# Designing a minibinder against a bacterial DUF465 domain-containing protein

Target sequence: MLHEYRDVIAKLKVEDKYFEKMFEKHNALDEEIAQLEKNMADQFEIEKMKKEKLKLKDQVYSHIMTYKKENNL

Starting binder: GKMKEELIEFLDDLDEFIDDLDPFEIDMFADILLDQRDEIEAFIKSYKGYDDDILKEINIYFDKLDNSNSSKKKRKYLRILQKLLRKVLNN

Modelled complex:
Amino acid sequence: MLHEYRDVIAKLKVEDKYFEKMFEKHNALDEEIAQLEKNMADQFEIEKMKKEKLKLKDQVYSHIMTYKKENNL
Amino acid sequence: GKMKEELIEFLDDLDEFIDDLDPFEIDMFADILLDQRDEIEAFIKSYKGYDDDILKEINIYFDKLDNSNSSKKKRKYLRILQKLLRKVLNN
Repeated sequence: MLHEYRDVIAKLKVEDKYFEKMFEKHNALDEEIAQLEKNMADQFEIEKMKKEKLKLKDQVYSHIMTYKKENNL
Repeated sequence: GKMKEELIEFLDDLDEFIDDLDPFEIDMFADILLDQRDEIEAFIKSYKGYDDDILKEINIYFDKLDNSNSSKKKRKYLRILQKLLRKVLNN
């Protein structure tokens, strides 16, 4: 189950530079949000970043599901 | 049956690579487990050796996982949930 998701992610990161950028941006936002919350930064900016992260998550997940469907996975 | 087999597969895969998952993978795998939360609870209640205390603890960590905003916390809660769910399956 989870192996298939990881295999698809690995393939998409190599084959699709747009996917790779969204994936990396999501992970960078995750780290940045954690640092900002630790430092008690502006909550309005943190919430904006959380919304952007969520949008990227949905986009990345959609690419994964499309790839699986097109390859009968 | 089918829920038991799916849960075992999920936990086995998690054992293999939980330490290597990046933030997106952690977030996605947490969501996969949370999406099955109600089915897992029903399974636990029907399982031999059902213990209401362990189910209460599992639900505490499902809530913590669902409310977590960081992959670091999600990884921690996934590890705890993995151990608790294994305890149910091995009982």

All structures here are computed, and the effect of each substitution is inferred from those predictions rather than measured.

## The helix 4 approach and helix 1

We begin with p.Ser70Ala, in the binder's loop before helix 4, where serine only grazes the target's Asp30. The substitution is predicted to be harmless. Alanine rests against the target's Ala34, but this small contact apparently adds little, and the starting binder remains our template.

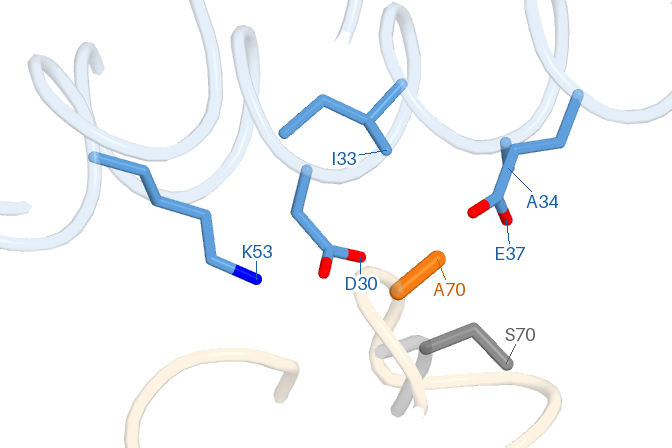
Position 70 in p.Ser70Ala, with the old side chain gray, the new one orange, and the target's Asp30, Ile33, Ala34, Glu37 and Lys53 blue. Throughout, dashed lines are the polar contacts of just the one model drawn; the text goes by what most predictions agree on, which may be fewer bonds.

Next is p.Phe17Lys in helix 1, where the ring lies against the target's Leu2, His3 and Arg6. This is predicted to destabilize the complex. Lysine reaches only Arg6, and the binder's Phe10 also loses Leu2. Trading hydrophobic cover for a positive charge beside an arginine is the likely cost.

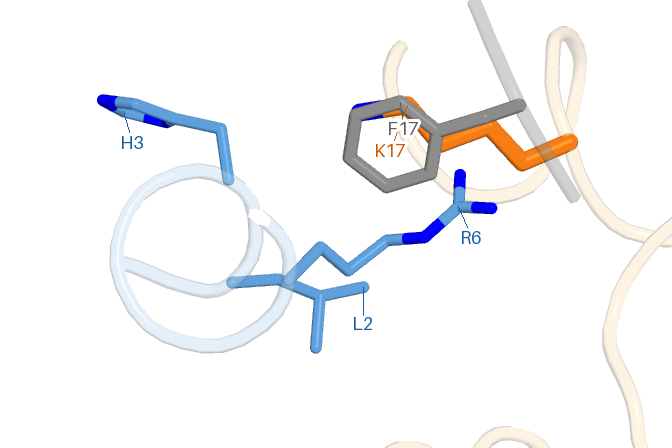
The p.Phe17Lys substitution beside the target's Leu2, His3 and Arg6.

Earlier in that helix, p.Glu6Leu replaces a glutamate that leans on the target's Met1. The predicted effect is neutral. Leucine hardly reaches Met1, although the binder's Phe10 now does, perhaps compensating.

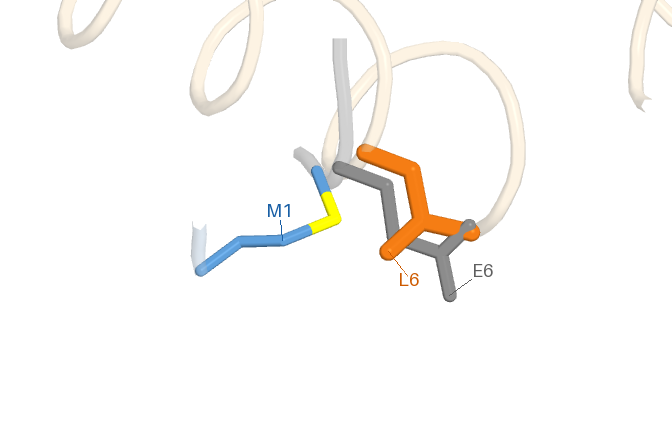
The p.Glu6Leu substitution near the target's Met1.

In helix 4, p.Ser71His changes a residue that hydrogen-bonds to the target's Asp30 through both backbone and side chain. It is predicted to be harmless. Histidine makes its own hydrogen bond to Asp30, which may be an adequate replacement.

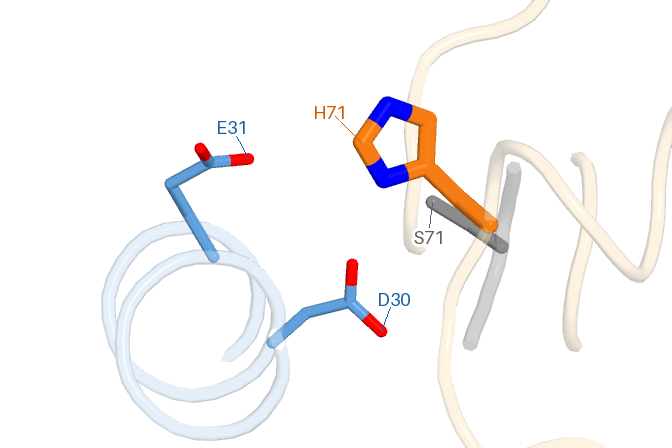
The p.Ser71His substitution with the target's Asp30 and Glu31.

With p.Phe17Leu we return to the ring covering the target's Leu2, His3 and Arg6. Predicted stability is essentially unchanged. Leucine keeps those same partners, suggesting that hydrophobic bulk matters here more than aromaticity.

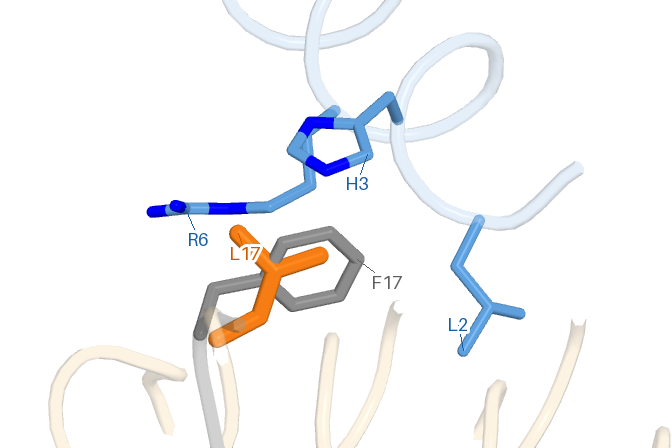
The p.Phe17Leu substitution against the target's Leu2, His3 and Arg6.

## Helix 2 and the contacts on either side

Now consider p.Phe24Trp. This helix 2 phenylalanine nestles among the target's Ile9, Phe23, His26, Lys57, Val60 and Ile64, with its backbone hydrogen-bonded to Asn27. The larger ring is predicted to be harmless. It keeps these contacts, reaches the target's Tyr61 and hydrogen-bonds to the backbone of Lys57. Some helix 1 packing disappears, possibly offsetting the gains.

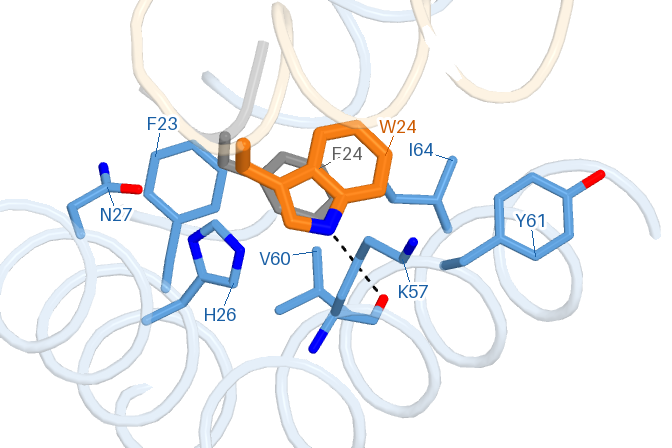
The p.Phe24Trp substitution among the target's Phe23, His26, Asn27, Lys57, Val60, Tyr61 and Ile64.

The next design is p.Phe10Tyr/p.Phe17Trp/p.Met28Val/p.Asn69Trp. In the template, Phe10 touches the target's Leu2; Phe17 its Leu2, His3 and Arg6; Met28 its Tyr5 and Tyr61; and Asn69 its Lys50. Together the substitutions are predicted to be harmful. Each new residue keeps the old partners, while Tyr10 adds the target's Met1 and Trp69 adds Leu54 and a backbone hydrogen bond to Lys53. However, the binder's Asp13 and Glu16 lose contacts with the target's His3, and its Asp27 loses a salt bridge to Lys57. Those losses may matter, but we cannot blame any one substitution.

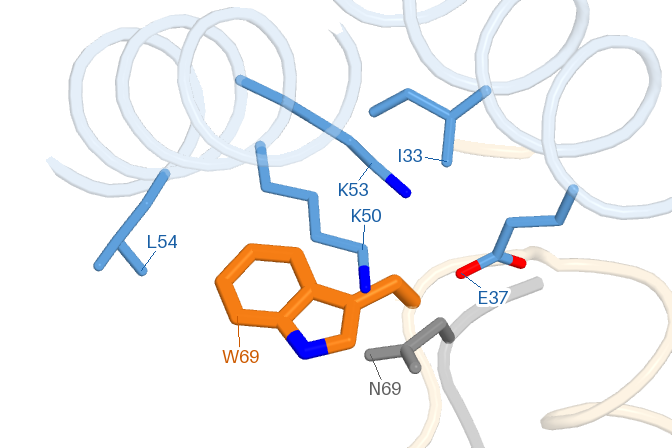
The p.Asn69Trp substitution with the target's Ile33, Glu37, Lys50, Lys53 and Leu54.

Back in helix 2, p.Asp31Tyr replaces an aspartate that forms a salt bridge with the target's Lys57. The design is predicted to be about as stable as the template. Tyrosine lies against the target's Tyr61, so aromatic packing may make up for the lost charge pairing.

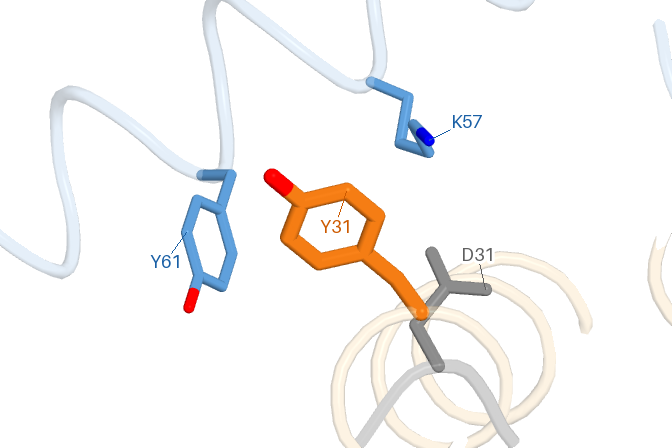
The p.Asp31Tyr substitution near the target's Lys57 and Tyr61.

In the loop before helix 4, p.Asn69Arg alters the residue resting on the target's Lys50. It is predicted to be harmless, even though it brings positive charges close together. These long, flexible side chains may accommodate the repulsion.

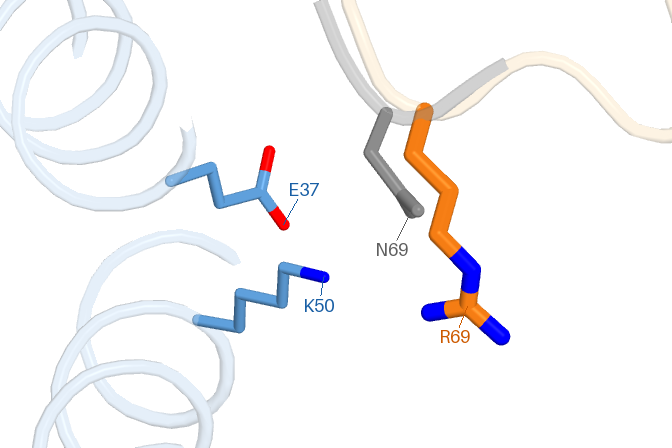
The p.Asn69Arg substitution with the target's Glu37 and Lys50.

Then p.Phe10Thr shrinks a helix 1 side chain that contacts the target's Leu2. The complex is predicted to be destabilized. Threonine loses Leu2 and only brushes Met1, probably because it is too short to complete this hydrophobic cluster.

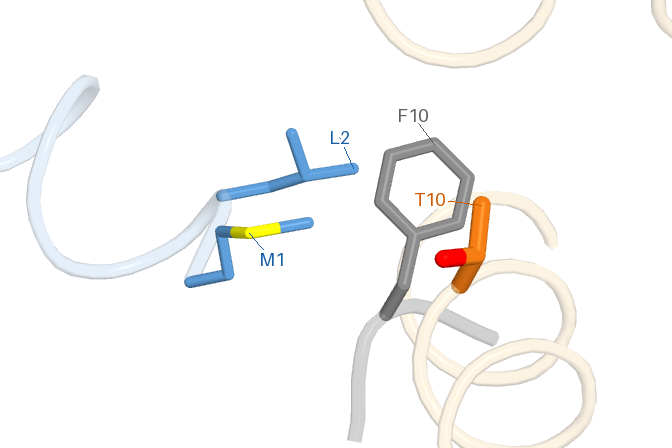
The p.Phe10Thr substitution near the target's Met1 and Leu2.

Next door, p.Glu9Gln neutralizes a glutamate that touches the target's Met1 and hydrogen-bonds to its backbone. This is predicted to be harmless. Glutamine makes only glancing contact, so that hydrogen bond appears dispensable.

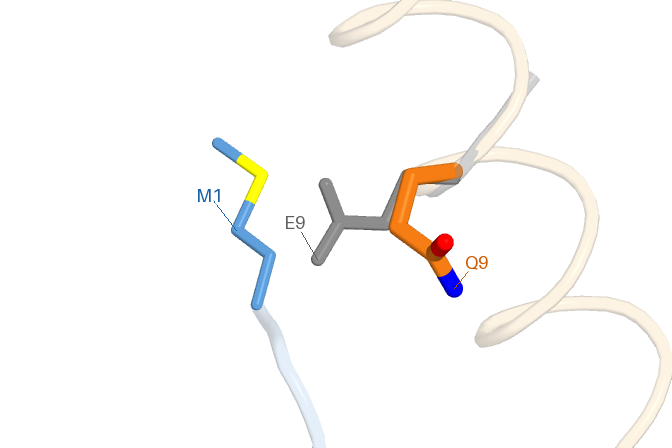
The p.Glu9Gln substitution beside the target's Met1.

## The binder's loops and helix 1

With p.Asn69Asp, the asparagine against the target's Lys50 becomes an acid of similar shape. The substitution is predicted to stabilize the complex, and this design becomes the template. Aspartate keeps the packing, adds a salt bridge to Lys50, and hydrogen-bonds through its backbone to the target's Lys53. Since arginine was tolerated, this lysine-rich patch seems to reward a negative charge without requiring one.

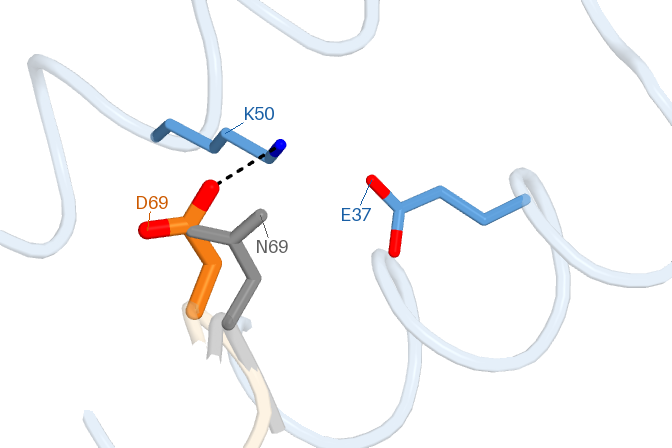
The p.Asn69Asp substitution with the target's Glu37 and Lys50.

On this template, p.Phe17Gln puts a polar amide in place of the ring over the target's Leu2, His3 and Arg6. The prediction is that this is harmful. Glutamine touches His3 and hydrogen-bonds to Arg6 but, like lysine, misses Leu2. Leucine kept that contact and was tolerated, which points to the value of covering Leu2.

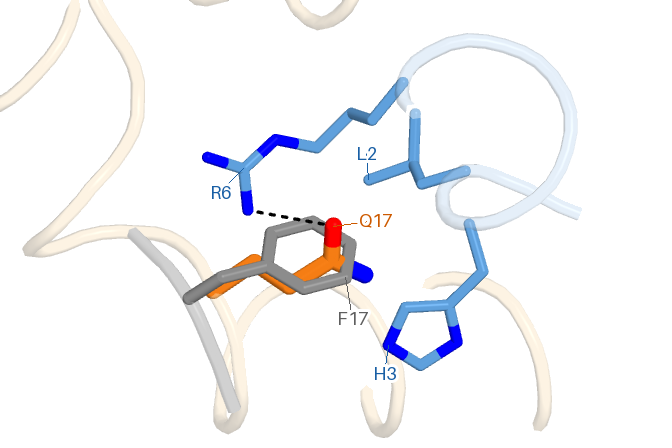
The p.Phe17Gln substitution beside the target's Leu2, His3 and Arg6.

We revisit p.Ser70Ala, now next to the binder's Asp69, with serine still just skimming the target's Asp30. Again it is predicted to be harmless. Alanine's contact is equally faint, so the hydroxyl probably contributes little.

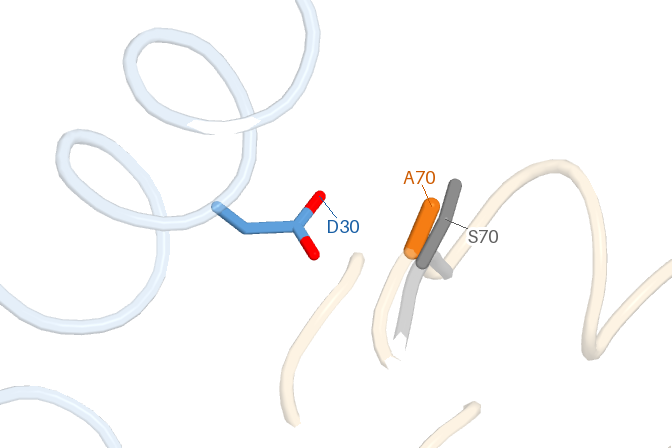
The p.Ser70Ala substitution near the target's Asp30.

In the loop before helix 2, p.Asp22Lys reverses the charge of a residue touching the target's Phe23 and Asn27. This is predicted to be helpful, and we carry it forward in the template. Lysine retains only Phe23, while the binder's Phe29 gains the target's Tyr5. No new salt bridge appears, and the contacts do not clearly explain the improvement.

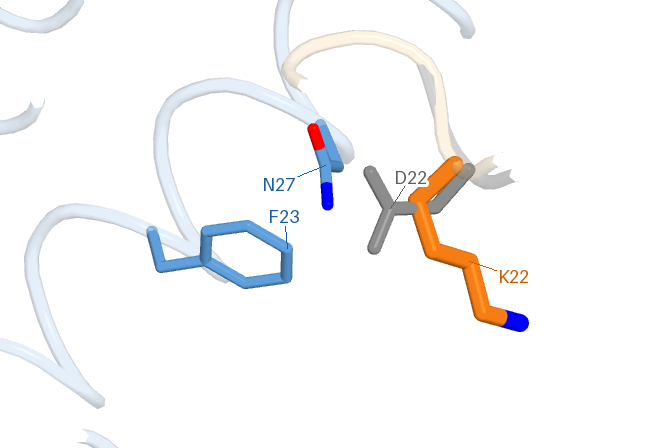
The p.Asp22Lys substitution with the target's Phe23 and Asn27.

## Around the target's N-terminal helix, and back to helix 4

Now we combine p.Glu9Met/p.Leu21Pro/p.Glu25Met/p.Ile32Val. In the template, Glu9 holds the target's Met1, the loop residue Leu21 lies on its Arg6, Glu25 forms a salt bridge with that arginine, and Ile32 contacts its Tyr5. The combination is predicted to destabilize the complex severely. The binder can no longer be placed reliably, so there are no new contacts to read. Losing the Arg6 salt bridge or constraining the loop with proline could be responsible, but neither is tested alone.

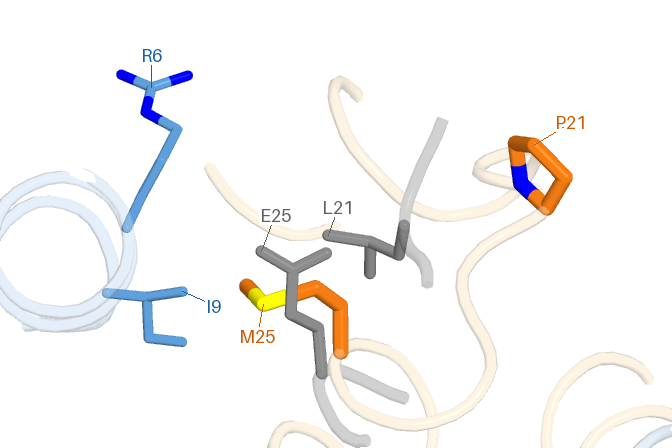
The p.Glu25Met and p.Leu21Pro substitutions with the target's Arg6 and Ile9.

Taken alone, p.Glu9Met removes the glutamate hydrogen-bonded to the target's Met1 backbone. It is predicted to be harmless, although methionine finds no lasting partner. The previous collapse therefore probably involves the other substitutions, separately or in combination.

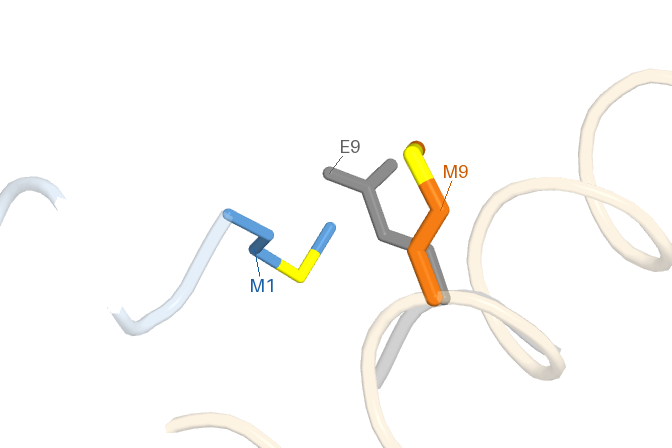
The p.Glu9Met substitution near the target's Met1.

In helix 4, p.Ile80Thr changes a residue with no persistent target contact. No real change in stability is predicted. Threonine also stays clear of the target, which likely explains the indifference.

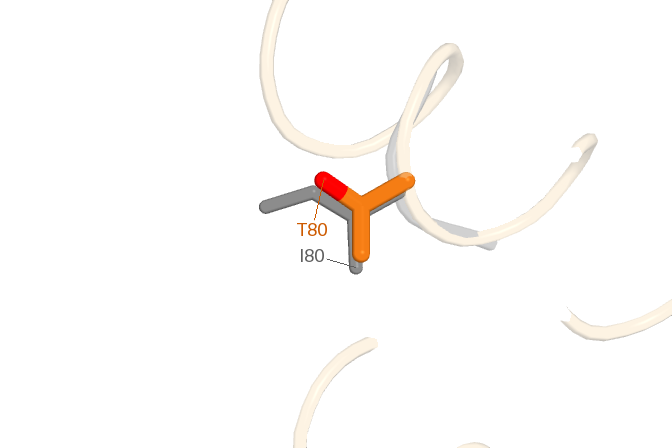
The p.Ile80Thr substitution, with no target residue close enough to be drawn.

Then comes p.Lys4Glu/p.Glu6Ile/p.Ser70Ala/p.Ser71Ala. The template's Lys4 has no stable contact, Glu6 brushes the target's Met1, Ser70 grazes its Asp30 and Lys53, and Ser71 hydrogen-bonds to Asp30. This set is predicted to stabilize the complex and becomes the template. Ile6 packs against Met1, Glu4 remains out of contact, Ala70 lightly touches the target's Asp30 and Ala34, and Ala71 keeps the backbone hydrogen bond to Asp30. The binder's Asp69 shifts its salt bridge from Lys50 to Lys53, also nearing the like-charged Asp30. Better packing or alanine's preference for helices may contribute, but no substitution can take the credit, and p.Ser70Ala alone was neutral.

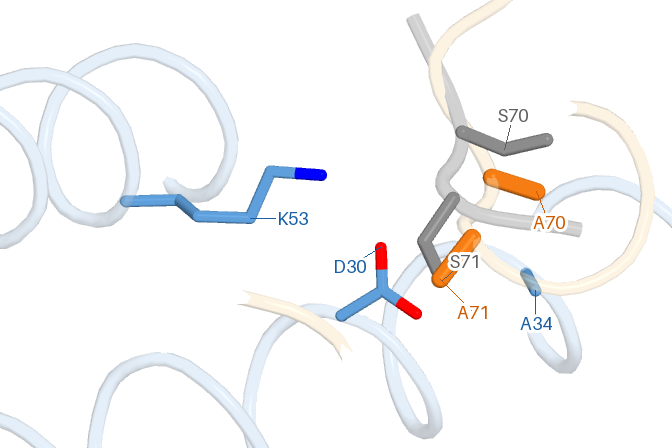
The p.Ser71Ala and p.Ser70Ala substitutions with the target's Asp30, Ala34 and Lys53.

## What the target wants

That design is the best overall. It carries p.Lys4Glu/p.Glu6Ile/p.Asp22Lys/p.Asn69Asp/p.Ser70Ala/p.Ser71Ala, and its confidently modelled complex is predicted to be far more stable than the starting one.

Final binder: GKMEEILIEFLDDLDEFIDDLKPFEIDMFADILLDQRDEIEAFIKSYKGYDDDILKEINIYFDKLDNSDAAKKKRKYLRILQKLLRKVLNN

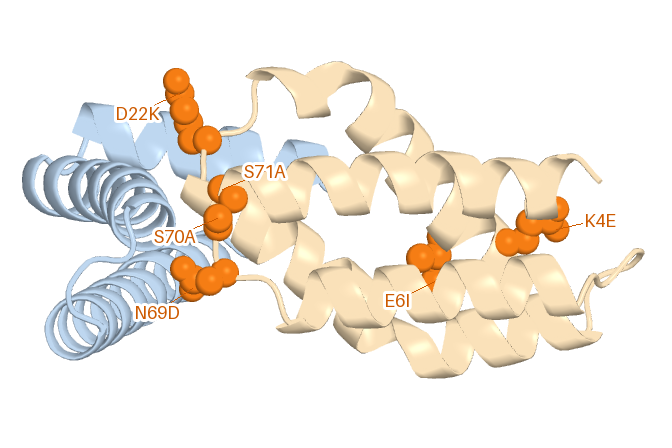
The whole final complex, with the target pale blue, the binder pale orange, and side chains that differ from the start as orange spheres.

The predictions favor large hydrophobic side chains at binder positions 10 and 17, covering the target's Leu2. Phenylalanine suits both, and leucine also serves at 17. Position 24 fills the pocket around the target's Phe23, Val60 and Ile64 with either phenylalanine or tryptophan. Nearby, the binder's Met28, Phe29 and Ile32 cover the target's Tyr5, although their individual contributions are untested.

Around this core, the favored design pairs acids with the target's basic residues: Glu25 with Arg6, Asp27 and Asp31 with Lys57, and Asp69 with the Lys50 and Lys53 patch. Of these, only Asp69 shows a predicted benefit on its own, and Asp31 can give way to tyrosine. Lysine is favored over aspartate at binder position 22, while positions 6, 9, 70 and 71 tolerate variation.

The predictions argue against a small polar residue at binder position 10 and against lysine or glutamine at 17. They also advise caution in disturbing Leu21, Glu25 and Ile32 together, where the binder holds the target's Arg6 and Tyr5.